Biochemist: The target is the ethyl tert-butyl ether degradation protein EthD from Hirsutella, possibly just one domain of it: MPAIVMITYARSPDLQFNHSHYYSTHMPLCNQKWAKYGFQSWDVVEMTEDSPYALMCVMRWTSMEAYQKAMQEEGAEIMADIKNFTNVRPVALKGTVKEQWSAGK

The starting binder is an antibody Fv: VH: EVQLVESGGGLVQPGGSLRLSCATSGYTFTDYGIHWMRQAPGKGLEWVAGIVPSSGKKSHNQRFMDRFTISVDKSTSTAYMQMNSLRAEDTAVYYCARLTISFEVFPTFALDVWGQGTLVTVSS VL: DIQMTQSPSSLSASVGDRVTITCRASQDVMDFLNWYQQKPGKAPKLLIYYADKLQSGVPSRFSGSGSGTDYTLTISSLQPEDFATYYCQQSYDYPWTFGQGTKVEIK

The predicted pose of the binder on its target:
């Protein structure tokens, strides 16, 4: 069953976020490390100002087990890079896709 | 019952070598990382190195680079640490521990099961 | 390297006392902070992970709190089996580092 993992960064007056590092270094590191673990795609979303989150990364995985294995085996190096782009503790929201529809084929 | 048992410690002269073993049981060896820590007499804990058994991926403290190398044997569910060019300041109890990951709020790592340790004494 | 500094280095307390131990990191460790208990001649035992999550099998009198650079381990009512040395450890950045330890002794 496909899984979605959303990495959220809460909005706060003290938020520091280095977008350049995130796009040019952190996300490519995820691609490099997780390519063989069923990591399918990601979207980085700049949230609207009414949201409690400033930014969210939506990741798509072949399964929840694939995500967990990728984190277990390669996650420590990726987590060690968080200090280089933000001072916010991320929160991971995750679930299994039960239904899906797409307008385009 | 999850168990980790270190062996291979002993008395060695400066410049000598030892290989430590960490025999594991009671769980699937390839599902968890294995890390080595040390504790000098009367001192605190120091992280030395870690390995992911399934892939062989290693992480290590730069202080021990080139002298201490870690490995695993998946067929015997055992991790090893080869220690070379030993110095008096390497005298310590060496522990292996299992690295677990929790997915509650955000993925995080902790050392949830430790062995009882093996003493390495480096003395002329 | 991230330096972890515990306070106090040692303390004396009576059974039933509330004990607090603090751990200060040299930089923000974003709650990637664990606490271990070590009794003499024994291996460390995991108590708290992710700053405030209680490890399975650990008595509820143990709790963790804090954020950023400042973290606290609390024992709400000290028991005879709690006399030990306690270590904080960050798992935020390599090398992973421990505090110097806090020894809790019986008064």
């Amino acid at each position: 069953m496909p899984a979605i993992v959303m990495i959220t960064y809460a909005r706060s007056p003290d938020l520091q976020f280095n977008h350049s590092h995130y796009y040019s270094t952190h996300m490519p590191l995820c691609n490099q490390k997780w390519a063989k673990y069923g990591f399918q795609s990601w979207d980085v979303v700049e949230m609207t100002e009414d949201s409690p989150y400033a930014l969210m990364c939506v990741m798509r995985w072949t399964s929840m087990e694939a995500y967990q294995k990728a984190m277990q085996e390669e996650g420590a190096e990726i987590m060690a890079d968080i200090k280089n782009f933000t001072n916010v503790r991320p929160v991971a929201l995750k679930g299994t896709v039960k239904e899906q529809w797409s307008a385009g084929k | 019952e999850v168990q980790l048992v270190e062996s291979g410690g002993g008395l060695v002269q400066p410049g000598g070598s030892l290989r430590l073993s960490c025999a594991t049981s009671g769980y699937t060896f390839t599902d968890y990382g294995i890390h080595w820590m040390r504790q000098a007499p009367g001192k605190g804990l120091e992280w030395v190195a870690g390995i992911v058994p399934s892939s062989g991926k290693k992480s290590h403290n730069q202080r021990f680079m080139d002298r201490f190398t870690i490995s695993v044997d998946k067929s015997t569910s055992t991790a090893y640490m080869q220690m070379n060019s030993l110095r008096a300041e390497d005298t310590a109890v060496y522990y292996c521990a299992r690295l677990t990951i929790s997915f509650e709020v955000f993925p995080t790592f902790a050392l949830d099961v430790w062995g009882q340790g093996t003493l390495v004494t480096v003395s002329s | 390297d991230i330096q972890m500094t515990q306070s106090p280095s040692s303390l004396s307390a009576s059974v039933g006392d509330r004990v607090t131990i603090t751990c200060r990191a040299s930089q923000d460790v974003m709650d990637f902070l664990n606490w271990y208990q070590q009794k003499p001649g024994k291996a460390p035992k995991l108590l708290i992970y992710y700053a405030d999550k209680l490890q399975s099998g650990v008595p509820s009198r143990f709790s963790g709190s804090g954020s950023g650079t400042d973290y606290t381990l609390t024992i709400s009512s000290l028991q005879p089996e709690d006399f030990a040395t306690y270590y904080c450890q960050q798992s935020y950045d390599y090398p992973w580092t421990f505090g110097q330890g806090t020894k809790v002794e019986i008064k």

Where do they meet?

Structural biologist: The site includes a helical stretch of the target from Y67 to K83, the loop from T86 to P90, and strand residues I7, V91, A92 and K94. Heavy-chain CDR3 lies across its largely hydrophobic middle, heavy-chain CDR2 faces the acidic E73, E74 and E77, and the light chain covers the side around K83 and R89. Numbering runs sequentially along each chain, without an antibody scheme. All the structures and outcomes here are computed predictions, untested by experiment.

Biochemist: What happens with heavy-chain T30->P / light-chain D31->Y?

Structural biologist: The prediction is essentially unchanged, so the starting design stays. Heavy-chain T30 only grazes target K69 and Q72, and proline makes no lasting contact. Light-chain D31 forms a salt bridge with target R89, while tyrosine rests against that arginine without the charge pairing. This suggests the salt bridge is replaceable.

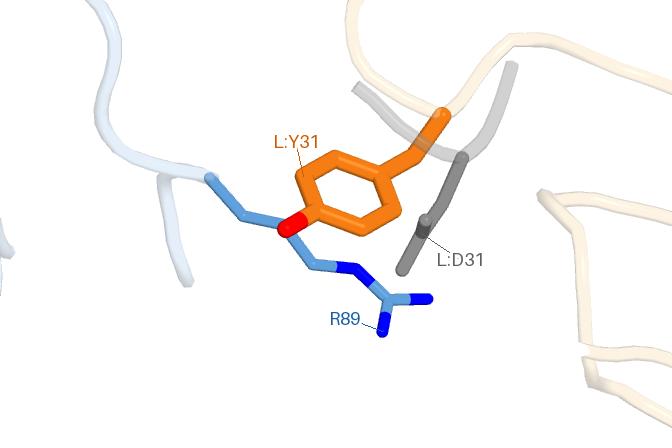
Light-chain D31->Y beside target R89, with the old side chain in gray, the new one in orange and the target in blue. Each close-up shows one of several predicted models, with close polar atoms joined by dashes; the text counts only contacts that most of the models share.

Biochemist: And heavy-chain F106->D / light-chain Y50->L?

Structural biologist: That pair is predicted to destabilize the complex severely. Heavy-chain F106 sits among target I7, M79, I82, P90 and V91, and light-chain Y50 leans on target R89. The variant cannot be placed reliably, so its contacts are unknown. Putting a carboxylate in a hydrophobic pocket is probably costly, though either substitution could contribute.

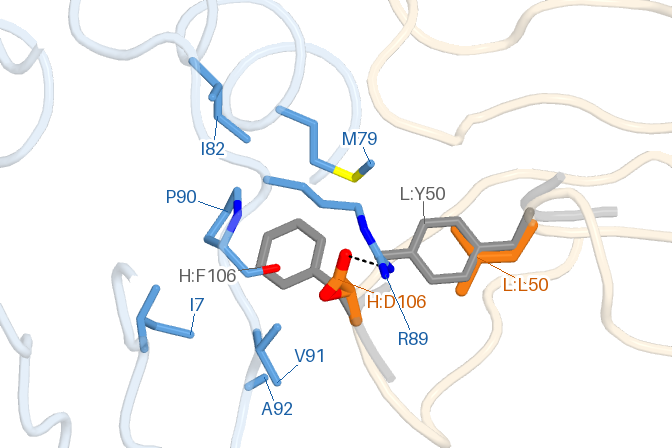
Heavy-chain F106->D / light-chain Y50->L with target I7, M79, I82 and R89 through A92.

Biochemist: What about heavy-chain F106->L alone?

Structural biologist: It also comes out far behind in the prediction, again without a dependable binding geometry. Leucine keeps the hydrophobic character but is smaller and branched. I infer that the pocket between target M79 and V91 needs the size and flat shape of the phenyl ring.

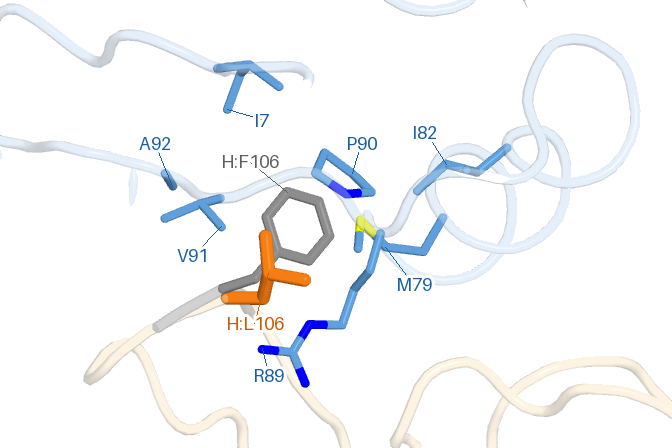
Heavy-chain F106->L with target I7, M79, I82 and R89 through A92.

Biochemist: How does heavy-chain S54->A / V105->P fare?

Structural biologist: It is predicted to stabilize the complex and becomes the best design so far. Heavy-chain A54 gives up serine's hydrogen bond to target E73 and only brushes that residue. Heavy-chain P105 loses valine's packing against target V91 but keeps the backbone hydrogen bond to A92. Elsewhere, heavy-chain E104 gains a salt bridge with target K94, light-chain D93 meets target A80, and light-chain M30 leaves target I82. Proline may hold the loop in a shape that suits the target strand, but neither substitution is tested alone.

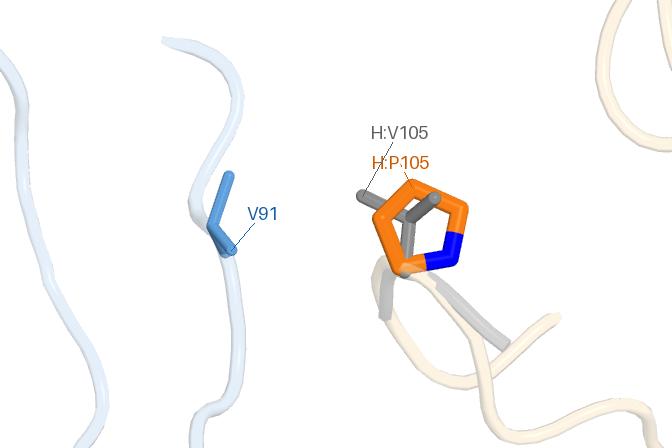
Heavy-chain V105->P beside target V91.

Biochemist: On that background, what does light-chain D31->G do?

Structural biologist: It is computed to be favorable and is carried forward. Glycine loses the salt bridge to target R89 and hardly reaches it. Meanwhile, hydrogen bonds appear from heavy-chain S55 to target E73 and from light-chain Q27 to target K83, while light-chain D93 loses its salt bridge to K83. Tyrosine also removes the charge at this position, with no benefit, so glycine's small size or backbone freedom may be what lets the interface settle differently.

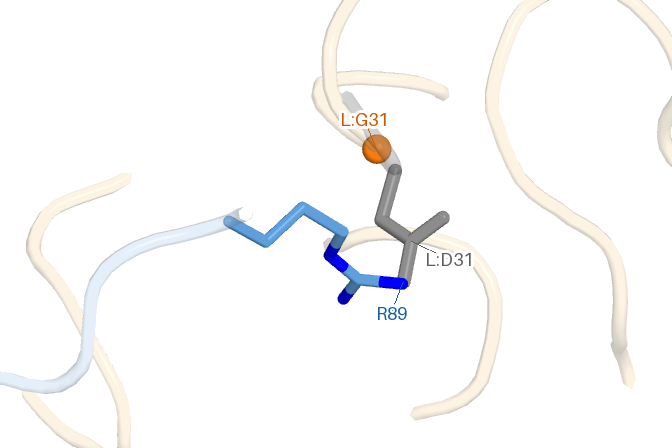
Light-chain D31->G beside target R89.

Biochemist: What comes of heavy-chain F109->P / light-chain Y94->W?

Structural biologist: The design falls far behind in the prediction. Heavy-chain F109 lies against target A76 and M79, whereas proline only skims M79. Light-chain W94 keeps tyrosine's contact with target A76. The light chain gains polar contacts, including salt bridges to target K83 and R89, but heavy-chain S55 loses its bond to target E73, and heavy-chain I101 leaves target M71. Removing the phenyl ring from the helix is a plausible cause, although the tryptophan may share the blame.

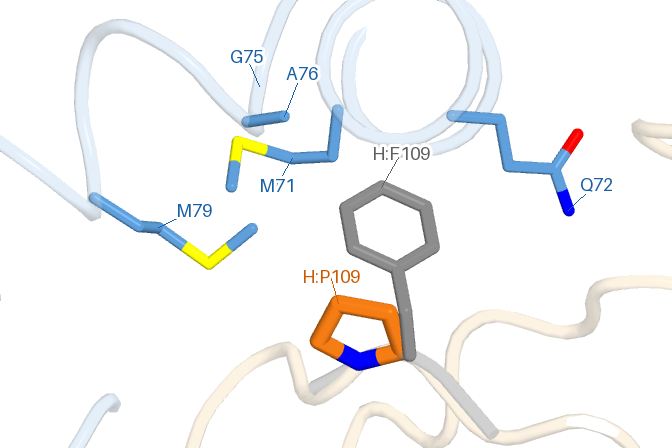
Heavy-chain F109->P with target M71, Q72, G75, A76 and M79.

Biochemist: And heavy-chain I101->Y / P107->M?

Structural biologist: That is computed to be strongly unfavorable. In the best design so far, both original residues touch target M71. The variant has no trustworthy placement, so I cannot describe new contacts. Larger side chains might crowd that methionine, or losing proline might change the loop's shape.

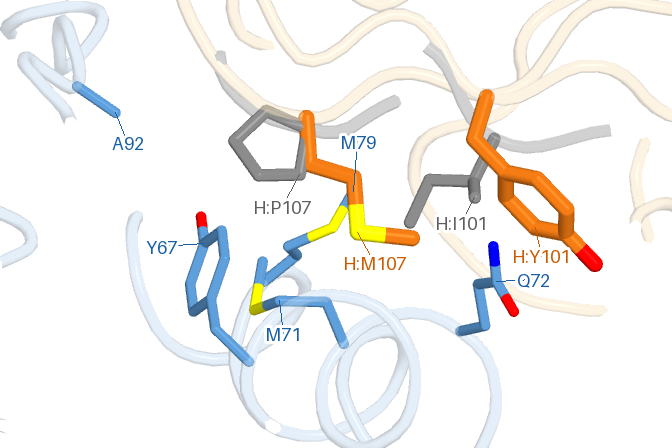
Heavy-chain I101->Y / P107->M with target Y67, M71, Q72, M79 and A92.

Biochemist: What is the effect of light-chain Y92->K?

Structural biologist: It is predicted to destabilize the complex. The tyrosine nestles against target A80 and K83 and hydrogen-bonds to their backbone. Lysine keeps only the packing with K83, bringing a positive side chain near another. Light-chain F32 and D93 also lose their contacts with target I82 and A80, respectively. The missing backbone bonds probably matter, and charge repulsion may add to the cost.

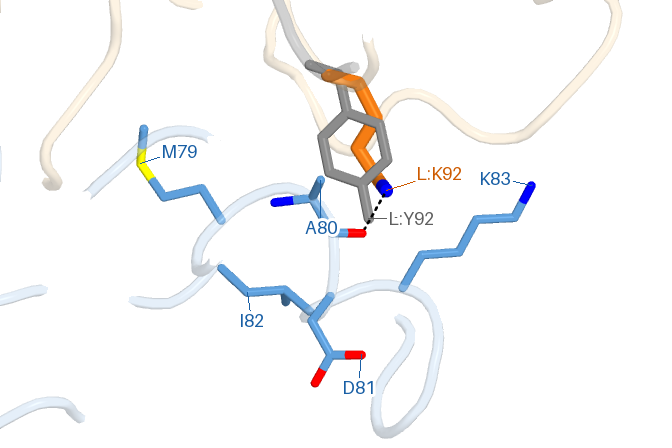
Light-chain Y92->K with target M79 through K83.

Biochemist: How about heavy-chain T30->Q / F106->M?

Structural biologist: It comes out behind in the prediction. Heavy-chain position 30 stays at the fringe, just grazing target K69. Heavy-chain M106 retains target M79, P90, V91 and A92 but no longer reaches I7 or I82, and heavy-chain F109 loses target M79. Incomplete filling of the pocket seems the likelier explanation, though the substitutions are not separated.

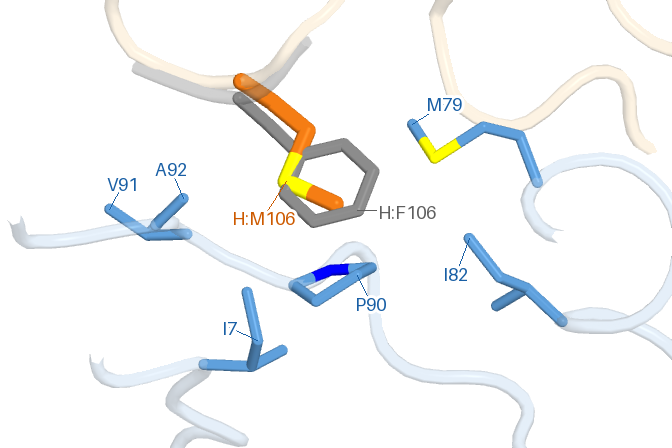
Heavy-chain F106->M with target I7, M79, I82, P90, V91 and A92.

Biochemist: And heavy-chain D31->E?

Structural biologist: It comes out about level in the prediction and is not kept. Both residues hydrogen-bond to target Q72 through their own backbone, so a longer side chain presumably has little to alter.

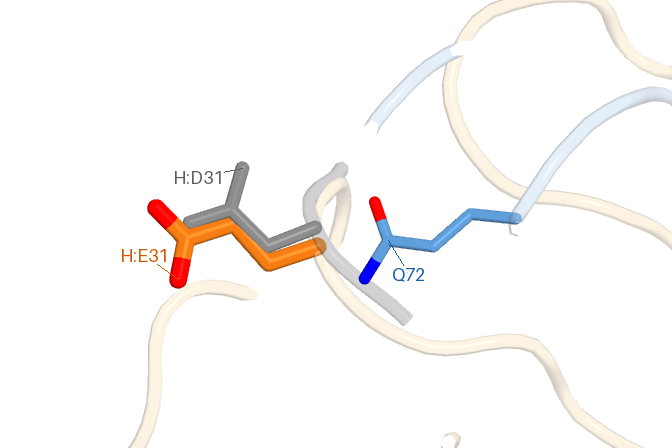
Heavy-chain D31->E beside target Q72.

Biochemist: What happens with heavy-chain S55->P / P107->V?

Structural biologist: Together they are predicted to destabilize the complex greatly. Heavy-chain P55 still touches target E73 but lacks serine's hydrogen bond. Heavy-chain V107 keeps target M71 and adds M79, and the backbone of heavy-chain F103 gains a bond to target K94. The lost hydrogen bond may hurt, but the contacts alone hardly explain so large a drop. Adding a proline to one loop and removing one from another could disturb either.

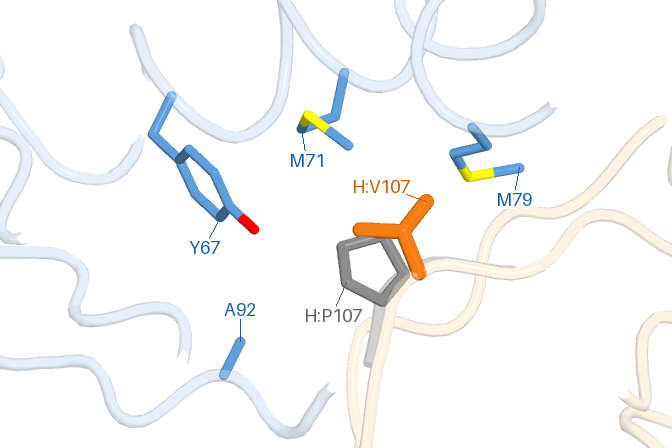
Heavy-chain P107->V with target Y67, M71, M79 and A92.

Biochemist: What about heavy-chain F106->M / light-chain Y94->S?

Structural biologist: This design is computed to be unfavorable. Of phenylalanine's partners on the target, methionine keeps only P90 and V91, losing I7, M79, I82 and A92. Serine gives up tyrosine's contact with target A76. Either loss could count, but both designs with heavy-chain M106 fail to reach target I7 and I82.

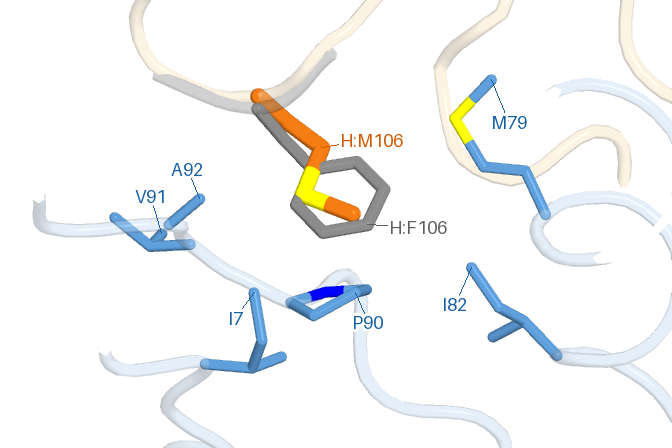
Heavy-chain F106->M among target I7, M79, I82 and P90 through A92.

Biochemist: How does heavy-chain Y32->H / F103->Y turn out?

Structural biologist: It comes out ahead in the prediction and is now the best design so far. Heavy-chain Y32 scarcely meets target Q72, and histidine has no consistent contact. Heavy-chain Y103 preserves the ring's packing with target Y67, Q68 and M71, adds packing with K94, and hydrogen-bonds to the backbone of Q68. Heavy-chain F109 also trades target M79 for G75. The added hydroxyl is an attractive explanation, since it supplies a polar anchor without sacrificing the ring, but a contribution from histidine cannot be excluded.

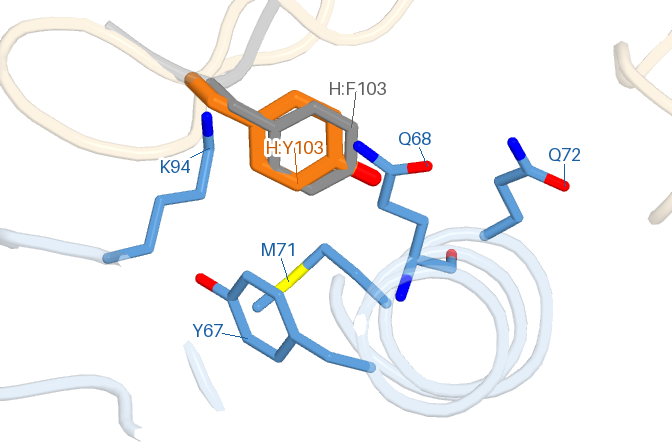
Heavy-chain F103->Y with target Y67, Q68, M71, Q72 and K94.

Biochemist: From there, what does heavy-chain P107->F do?

Structural biologist: It is computed to be highly unfavorable. Phenylalanine keeps proline's contact with target M71 and also reaches M79. However, heavy-chain I101 loses target M71, heavy-chain Y103 loses target Y67, and heavy-chain S55 loses its backbone bond to target E73. New contacts along target R89 to V91 apparently do not compensate. This single substitution isolates the position, and the designs containing methionine or valine there also fare badly. I infer that proline's compact, constrained ring positions the surrounding loop.

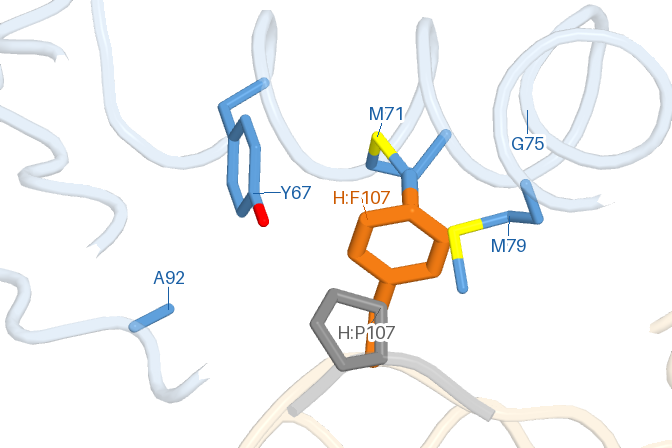
Heavy-chain P107->F with target Y67, M71, G75, M79 and A92.

Biochemist: And light-chain Y92->W?

Structural biologist: It lands behind in the prediction. Tryptophan lies against target I82 and K83 but loses the packing with A80 and the hydrogen bonds to the A80 and K83 backbone. Nearby contacts shuffle, with target M79 passing from light-chain F32 to heavy-chain F109. Lysine loses the same hydrogen bonds, which suggests that the placement of tyrosine's hydroxyl matters and an aromatic ring alone is insufficient.

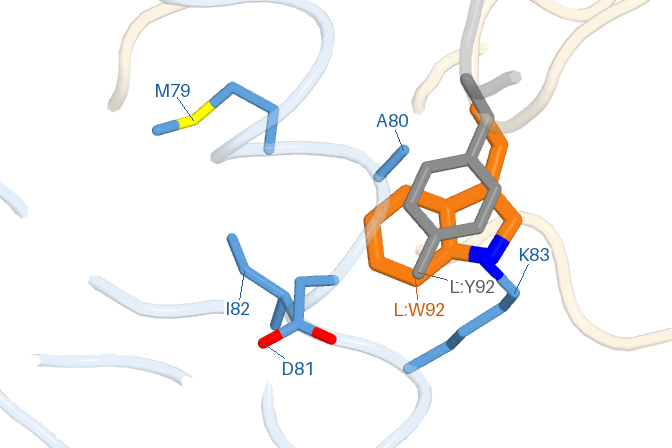
Light-chain Y92->W with target M79 through K83.

Biochemist: Which design is best overall?

Structural biologist: The one carrying heavy-chain Y32->H / S54->A / F103->Y / V105->P and light-chain D31->G, which comes out far ahead of the start in the prediction. Its sequence is: VH: EVQLVESGGGLVQPGGSLRLSCATSGYTFTDHGIHWMRQAPGKGLEWVAGIVPASGKKSHNQRFMDRFTISVDKSTSTAYMQMNSLRAEDTAVYYCARLTISYEPFPTFALDVWGQGTLVTVSS VL: DIQMTQSPSSLSASVGDRVTITCRASQDVMGFLNWYQQKPGKAPKLLIYYADKLQSGVPSRFSGSGSGTDYTLTISSLQPEDFATYYCQQSYDYPWTFGQGTKVEIK

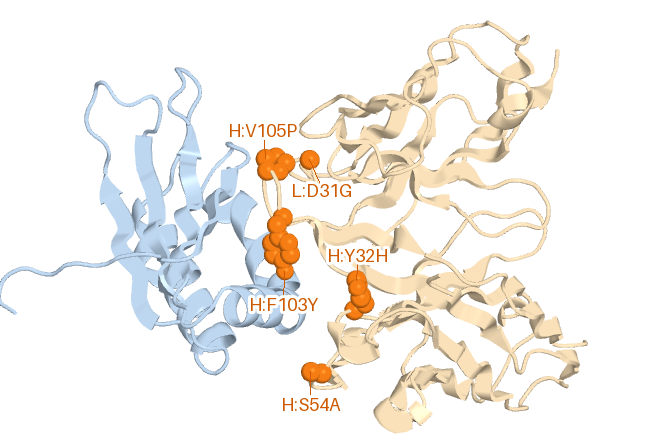
The whole final complex, with the target in pale blue, the binder in pale orange and the side chains that differ from the start as orange spheres.

Biochemist: So what does this target want from a binder?

Structural biologist: The predictions favor a precisely shaped heavy-chain CDR3 over the hydrophobic middle of the site. Heavy-chain F106 fills the pocket lined by target I7, M79, I82 and P90 to A92, while heavy-chain P107 and I101 sit against target M71. On the evidence of paired substitutions only, they also favor heavy-chain P105 along the target strand, heavy-chain Y103 bonded to the target Q68 backbone, and the heavy-chain F109 ring over target A76.

Around that center, they favor light-chain Y92 for its hydrogen bonds to the backbone of target A80 and K83, and glycine at light-chain position 31, even at the cost of a salt bridge. The best design also has heavy-chain S55 bonding to target E73 and heavy-chain K57 pairing with target E74 and E77, though that lysine is never varied. Heavy-chain positions 30 and 31 appear to offer little.

The predictions argue against replacing heavy-chain F106 with an aliphatic or charged residue, enlarging heavy-chain P107, or giving up the light-chain Y92 hydrogen bonds. They also caution against judging a substitution by the contacts it adds, since several designs gain some and still fall far behind.